Interface variants of a minibinder against a Flavobacterium sugar transporter subunit

The target was PTS sugar transporter subunit IIBC from Flavobacterium, possibly a single domain of it.

Target sequence: MMRDKDIDRITPNKAMELLRKDGINVDDEQAKIILDFLYEMAEIVVSTYLNEQKRRKFTLQQDECK

Starting binder sequence: PSAAELRALEREKKRILERTVKRAEKRGDALVDSVAAQTLRDAGLDLPPGSPEVQALKRRIFNRILSLLVFIAVPQILNQ

Predicted structure:
């Protein structure tokens, strides 16, 4: 929506709020640690997923072939 | 693609996510333990570390962190 590009990560305050809704209270320091872990893992997951999609090419087999 | 192919792609994405989290299990376990300890401390609870209640709390924390990864962090990076 308004999220401008460039790795606008969830803020520690937002993470605290989201976790609090599930009964999990963390402080600011823990929230930062959680977010660092999340985004490290997310980059690995995305990179792996995109490489698998390139290998498959199911949706791009239109008439690209020549 | 067929509906079956789409479901297979989604399952593969989830498997990759689960393997990634398991590979970082040591870091993830330390994080979950720390959050669980803080949560218990804030609630004023003195529960044994191996009790079913503490284990259930740790599972809930892990599942919530995993949900944030799958539903927020991963989509944000994919949209970048």
């Amino acid at each position: 929506m308004m999220r401008d590009k460039d790795i606008d990560r969830i803020t520690p305050n937002k993470a605290m709020e989201l976790l609090r809704k599930d009964g999990i209270n963390v402080d600011d320091e823990q929230a930062k640690i959680i977010l660092d872990f999340l985004y490290e893992m997310a980059e690995i997951v995305v990179s792996t997923y995109l490489n698998e999609q390139k290998r498959r090419k199911f949706t791009l087999q239109q008439d690209e072939c020549k | 693609p067929s509906a079956a192919e789409l479901r297979a792609l989604e399952r593969e994405k989830k498997r990759i996510l689960e393997r990634t989290v398991k590979r970082a299990e040591k870091r993830g376990d330390a994080l979950v333990d720390s959050v669980a300890a803080q949560t218990l401390r804030d609630a004023g609870l003195d529960l044994p570390p191996g009790s079913p209640e503490v284990q259930a709390l740790k599972r809930r924390i892990f599942n919530r962190i995993l949900s944030l990864l799958v539903f927020i962090a991963v989509p944000q990076i994919l949209n970048q």

All structures and effects on binding described here were computed rather than measured.

(1) The first mutant combined L69E and V74D in binder helix 2, where L69 lay against target L38, M41 and A42, and V74 against target A42, V45 and V46. Predicted binding was weaker than for the starting design, which remained the baseline. The mutant could not be placed reliably. Burying carboxylates against hydrophobic side chains was probably costly, although the two mutations were not separated.

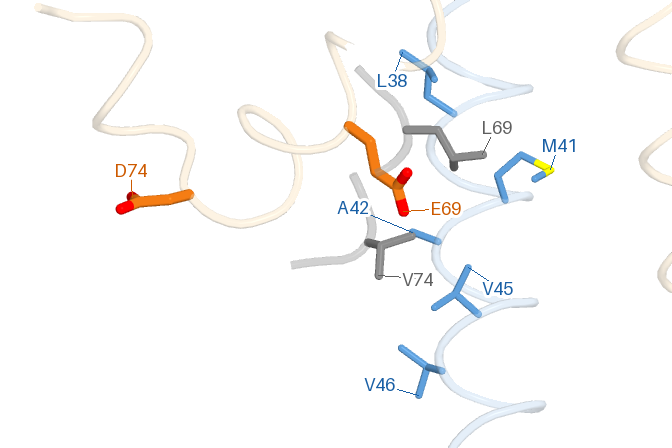
Binder mutations L69E and V74D, with old side chains in gray, new ones in orange, and target L38, M41, A42, V45 and V46 in blue. Only one of the repeated predictions is pictured each time, with dashes for its possible hydrogen bonds; only those that persist from model to model count as bonds in the text.

(2) D42V replaced a helix 1 aspartate that only grazed target N25. Predicted affinity was essentially unchanged, and the mutation was not kept. The valine rested on N25, binder T39 gained a hydrogen bond to that residue's backbone, and binder R64 formed a salt bridge with target D22. These added contacts brought no evident advantage.

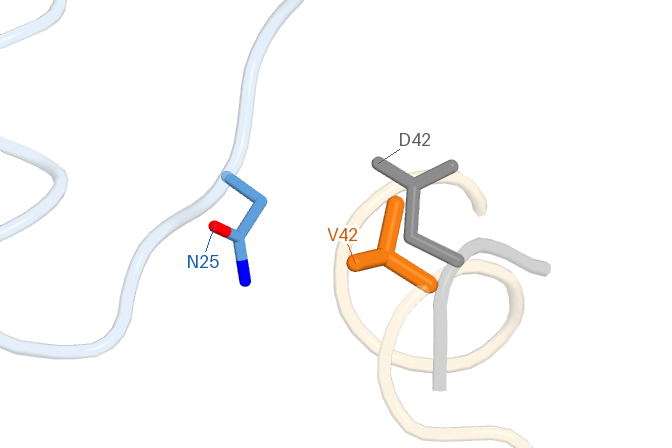
Binder mutation D42V beside target N25.

(3) V35L and L68Y altered both binder helices. V35 had contacted target V26 and I34, and L68 had contacted target L18, L19 and L38. The pair came out behind in the prediction and was dropped. No dependable pose emerged, but either larger side chain, particularly the tyrosine with its polar hydroxyl, may have fitted poorly among these aliphatic residues.

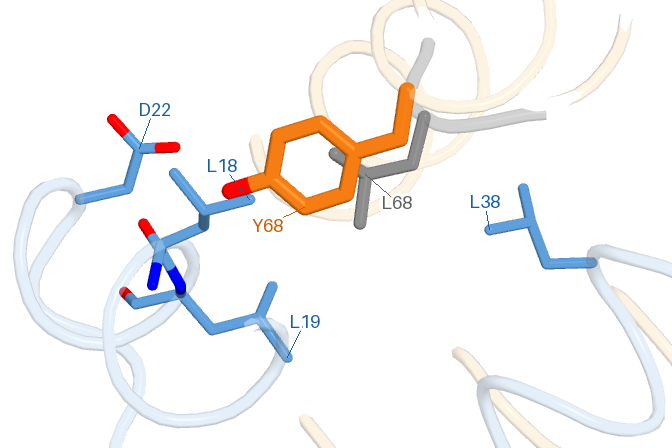
Binder mutation L68Y with target L18, L19, D22 and L38.

(4) A24E changed a helix 1 alanine lying against target F37 and M41, while R60L changed a helix 2 arginine at the fringe of target D22, G23 and I24. Predicted affinity fell sharply, and the baseline stood. The binding geometry was uncertain. A charge beside hydrophobic residues, or the loss of a positive charge near target D22, could each have contributed.

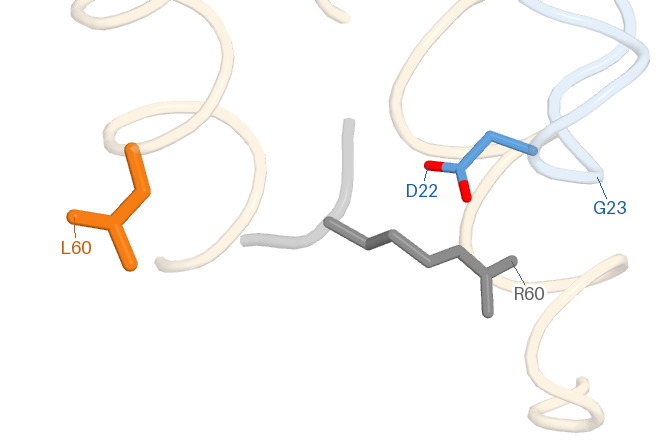
Binder mutation R60L, overlaid on the earlier pose, with target D22 and G23.

(5) V35Q put an amide in place of the helix 1 valine that touched target V26 and I34. By the model, this mutant was far less likely to bind, and it was discarded. Although it gave no trustworthy pose, the single mutation suggested that this hydrophobic patch could not compensate a polar group for its lost contact with water.

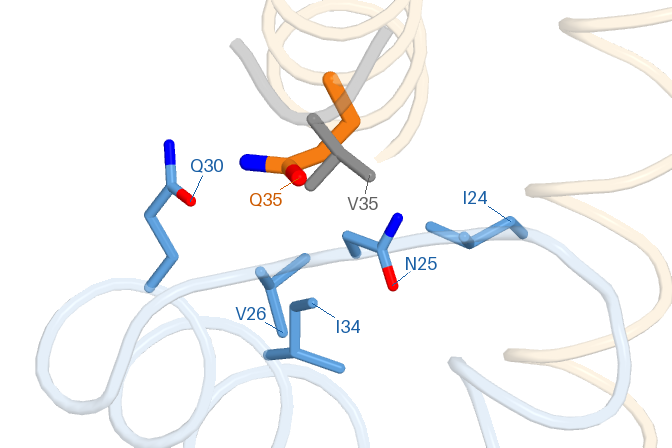
Binder mutation V35Q among target I24, N25, V26, Q30 and I34.

(6) R27E was paired with L69F. In helix 1, R27 had leaned on target F37 and formed a salt bridge with E40; in helix 2, L69 had met target L38, M41 and A42. Predicted binding was much weaker, so neither mutation was retained. With no reliable structure, repulsion from target E40 and crowding by the phenyl ring both remained plausible causes.

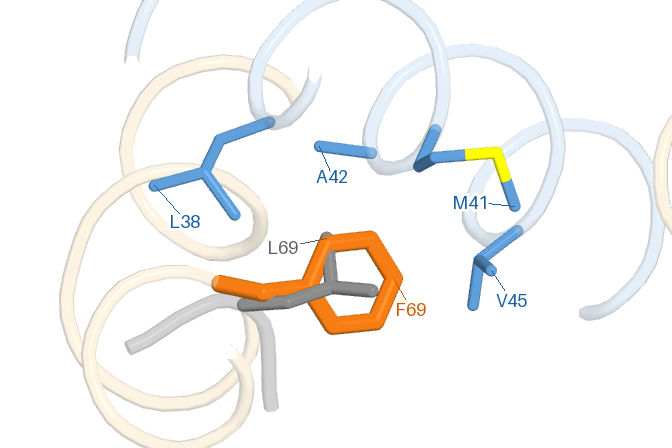
Binder mutation L69F with target L38, M41, A42 and V45.

(7) V35L was next tested alone, enlarging the side chain that faced target V26 and I34. It came out about level in the prediction and was not adopted. The leucine kept only the I34 contact, and binder K13 and I16 lost contact with target Y49 and T48, respectively. Position 35 thus seemed to tolerate extra hydrocarbon better than polarity, which implicated L68Y, alone or in combination, in the third mutant's decline.

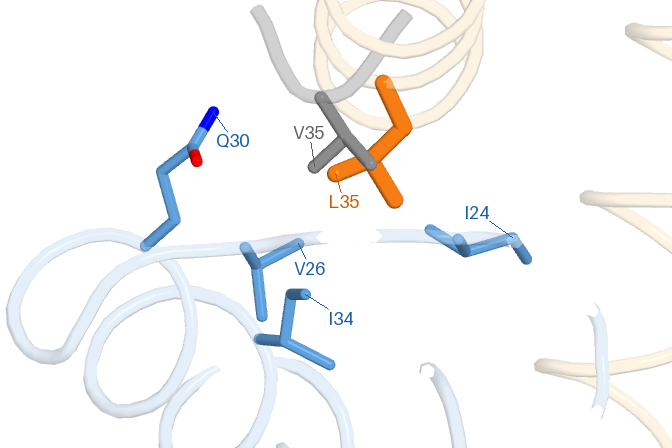
Binder mutation V35L with target I24, V26, Q30 and I34.

(8) L9K and R27Y both lay in helix 1, where L9 brushed target Y49 and R27 engaged target F37 and E40. The mutant was expected to be a weaker binder and was set aside. Its pose was unresolved. Tyrosine could not have preserved the salt bridge to E40, a possible explanation, though the lysine may also have mattered.

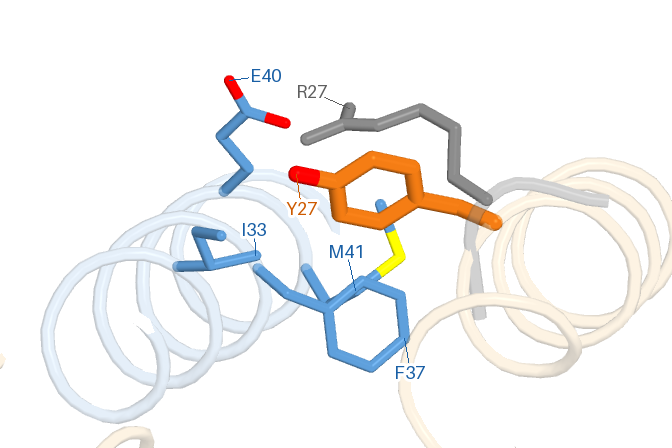
Binder mutation R27Y near target I33, F37, E40 and M41.

(9) L9I exchanged the leucine at the edge of target Y49 for its β-branched isomer. Predicted binding scarcely moved, leaving the baseline in place. The isoleucine made no persistent target contact, while a few contacts came and went elsewhere. This peripheral position apparently contributed little in the starting design.

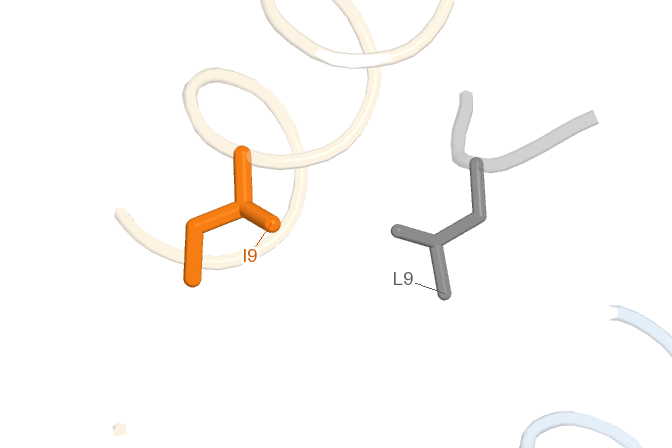
Binder mutation L9I, with the old binder overlaid on the new pose and no target residue near enough to draw.

(10) A24N introduced a small, neutral amide at the helix 1 position facing target F37 and M41. Predicted affinity rose markedly, and this mutant became the baseline. The asparagine retained only M41, but binder V21 now also reached that methionine, and binder L78 met target Y49. Binder R64 traded its contact with target L19 for a salt bridge to D22. The helices may have settled more favorably, but the local contacts did not explain so large a gain, and the same salt bridge had appeared in neutral mutants.

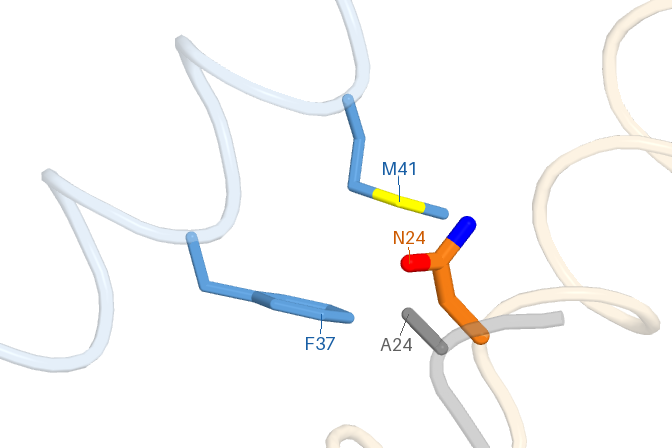
Binder mutation A24N beside target F37 and M41.

(11) L9P in helix 1 was combined with A73L in helix 2. In the new baseline, L9 rested on target Y49 and A73 on target Y39. The mutant came out far behind in the prediction and was not kept. The proline only skimmed Y49, whereas the leucine reached target I10, L38 and Y39, and binder Q80 lost target I7. Proline may have disrupted its helix, although strain from the bulkier residue at position 73 could not be excluded.

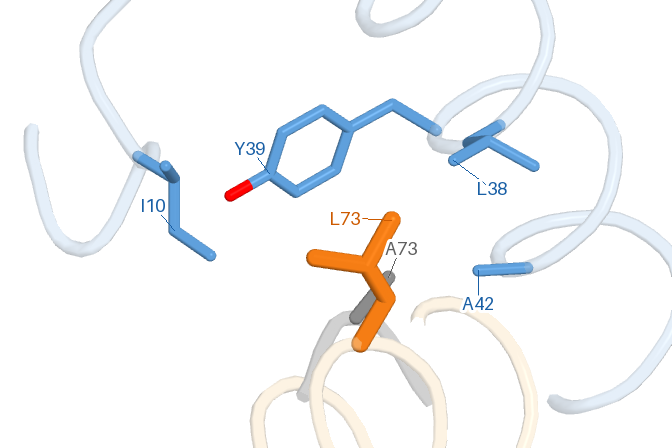
Binder mutation A73L with target I10, L38, Y39 and A42.

(12) K13Q and R27I removed positive charges from helix 1, where K13 had touched target Y49 and R27 had contacted target F37 and E40. Predicted binding was far weaker, and the baseline was unchanged. Neither new residue held a steady contact, and the salt bridge from binder E12 to target R56 disappeared. Helix 1 probably lost some anchoring, consistent with the earlier R27 replacements, though none was tested alone.

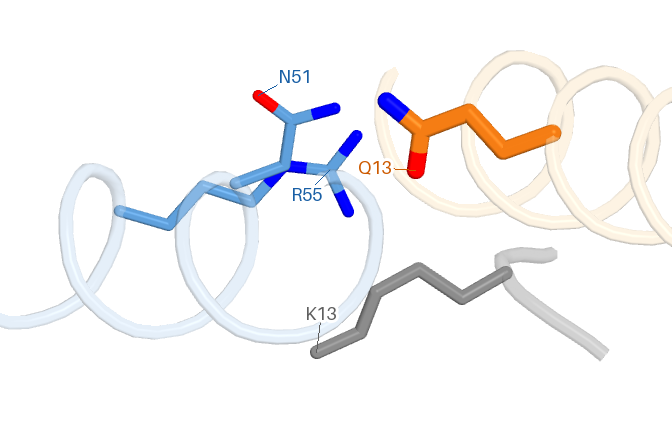
Binder mutation K13Q, with the old binder overlaid on the new pose, near target N51 and R55.

(13) I61T placed a smaller, more polar residue where helix 2 met target I24. The model made this mutant less likely to bind, and isoleucine was retained. Threonine still touched I24, and binder T39 gained a hydrogen bond to the target N25 backbone. The likely cost was poorer hydrophobic burial of I24, even though the contact persisted.

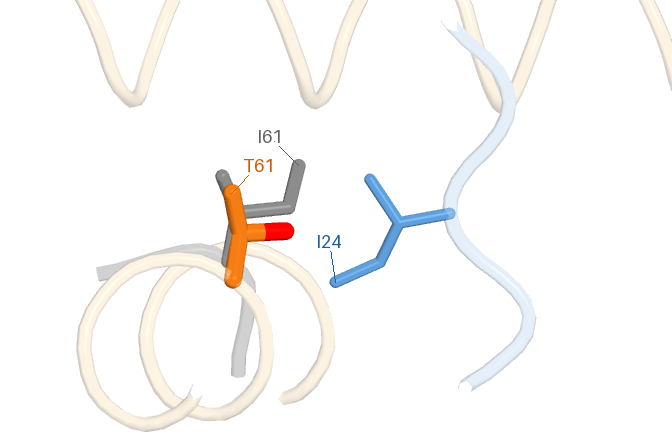
Binder mutation I61T beside target I24.

(14) G28M replaced a helix 1 glycine that scarcely reached target F37, and R64K replaced the helix 2 arginine that lay on target I24 and paired with D22. Predicted binding was stronger, and both mutations joined A24N in the baseline. The methionine packed against F37, while the lysine preserved the salt bridge and added target L19. Binder T20 and V21 lost target M41, and binder L68 lost target L19. Covering the aromatic ring and replacing a flexible glycine could both have helped, but the lysine's share was unknown.

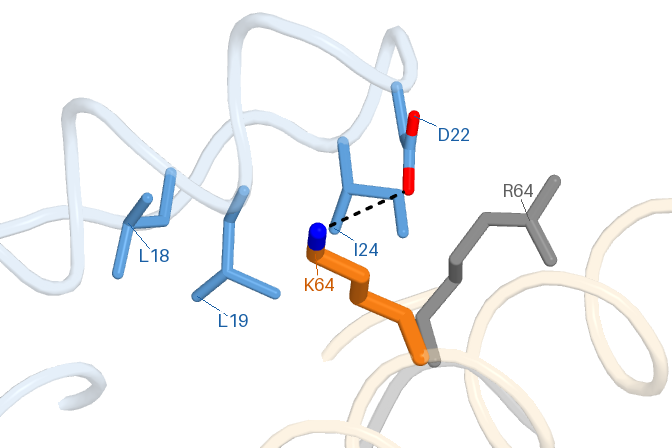
Binder mutation R64K with target L18, L19, D22 and I24.

(15) K13V in helix 1 accompanied Q76M in helix 2. K13 had contacted target Y49, and Q76 had formed hydrogen bonds with target Y39 and the D8 backbone. Predicted affinity held roughly steady, so the pair was not carried forward. The valine only grazed target V45, the methionine lay against target E43 and V46, and binder R15 gained a salt bridge to target E52. New interactions may have offset the lost hydrogen bonds.

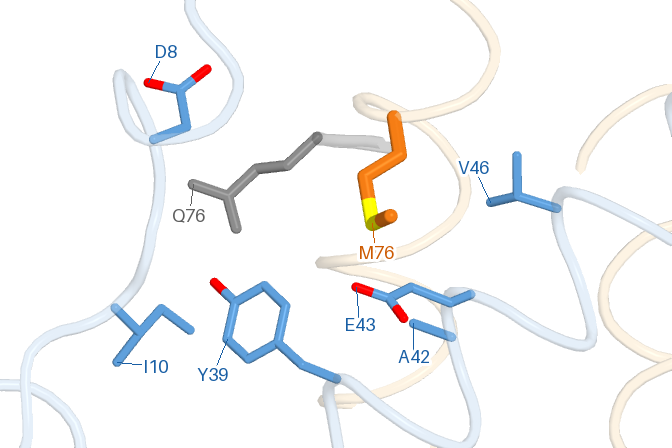
Binder mutation Q76M with target D8, I10, Y39, A42, E43 and V46.

(16) K13V was then paired with D42M, changing the lysine on target Y49 and the helix 1 aspartate marginally touching target N25. This mutant came out ahead in the prediction and became the baseline. The valine again made little contact, and the bridge from binder R15 to target E52 reappeared. The methionine covered target N25 and V26, while binder V35 and Q38 gained packing against target Q30 and V26, respectively. Its longer reach along this loop might explain the contrast with the neutral D42V, although D42M was never isolated.

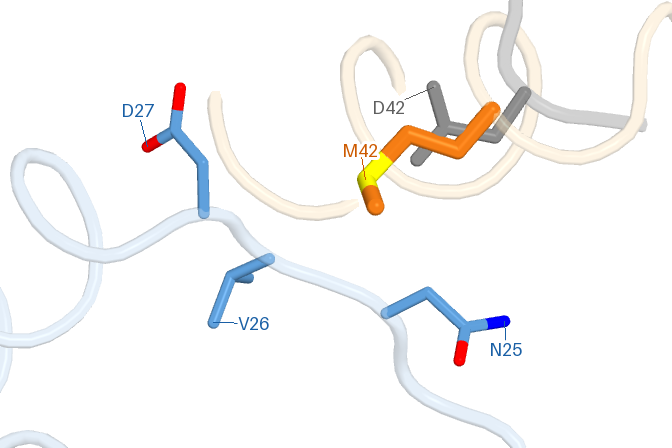
Binder mutation D42M beside target N25, V26 and D27.

(17) E12D shortened a helix 1 glutamate that touched target Y49, paired with R56 and lay near the like-charged E52. It came with Q76M, at a glutamine now resting on target I7. The prediction showed no appreciable change in binding, and neither mutation was kept. The aspartate preserved the Y49 contact and the salt bridge without the close approach to E52, and the methionine touched target I7 and V46. Both replacements seemed to maintain the original residues' roles.

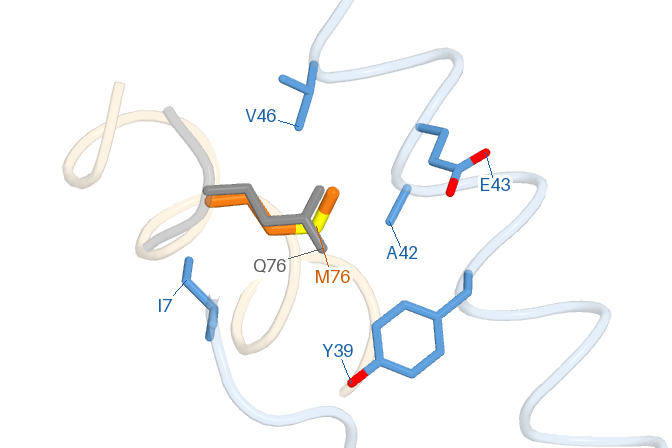
Binder mutation Q76M with target I7, Y39, A42, E43 and V46.

(18) P75W and N79V altered the end of helix 2. P75 had made glancing contact with target I7, while N79 had packed against I7 and hydrogen-bonded to the target K5 backbone. The mutant was expected to be a much weaker binder and was rejected. No convincing pose was obtained. Valine could not supply a side-chain hydrogen bond, and tryptophan may have crowded the target loop or reshaped the helix end.

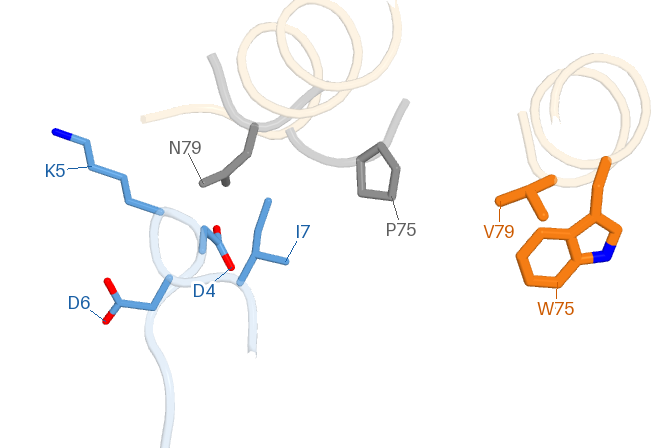
Binder mutations N79V and P75W, overlaid on the earlier pose, with target D4, K5, D6 and I7.

The best design overall was mutant 16, carrying K13V, A24N, G28M, D42M and R64K. Its predicted binding was far stronger than that of the starting design, and its interface was modelled with confidence.

Final binder sequence: PSAAELRALEREVKRILERTVKRNEKRMDALVDSVAAQTLRMAGLDLPPGSPEVQALKRRIFNKILSLLVFIAVPQILNQ

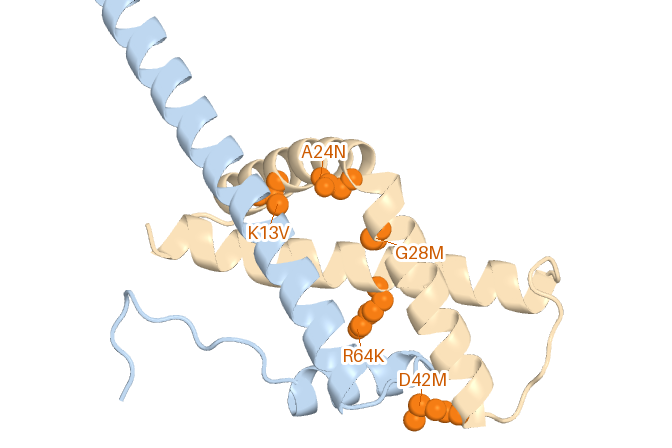
The final complex, with the target in pale blue, the binder in pale orange and side chains that differ from the start as orange spheres.

Taken together, the predictions favored a hydrophobic binder face spanning both helices. Binder I16, L17 and T20 gathered around target V45, L31 and V35 covered target I34, I61 met target I24, and L68, L69 and I72 surrounded target L38. Position 35 accepted valine or leucine, and position 61 preferred isoleucine to threonine. Asparagine at position 24, against target M41, gave the only gain traced to a single mutation. Methionines at positions 28 and 42, reaching target F37 and the N25 loop, each belonged to a favored pair.

Around this face, the predictions favored complementary polar groups: an acidic residue at binder position 12 for target R56, arginine at 27 for target E40, lysine or arginine at 64 for target D22, and asparagine at 79 for the target K5 backbone. They strongly disfavored glutamine at position 35. On the less certain evidence of paired mutations, they also argued against acidic residues at 24, 69 and 74, aromatic bulk at 68, 69 and 75, proline at 9, and the replacement of R27 or N79.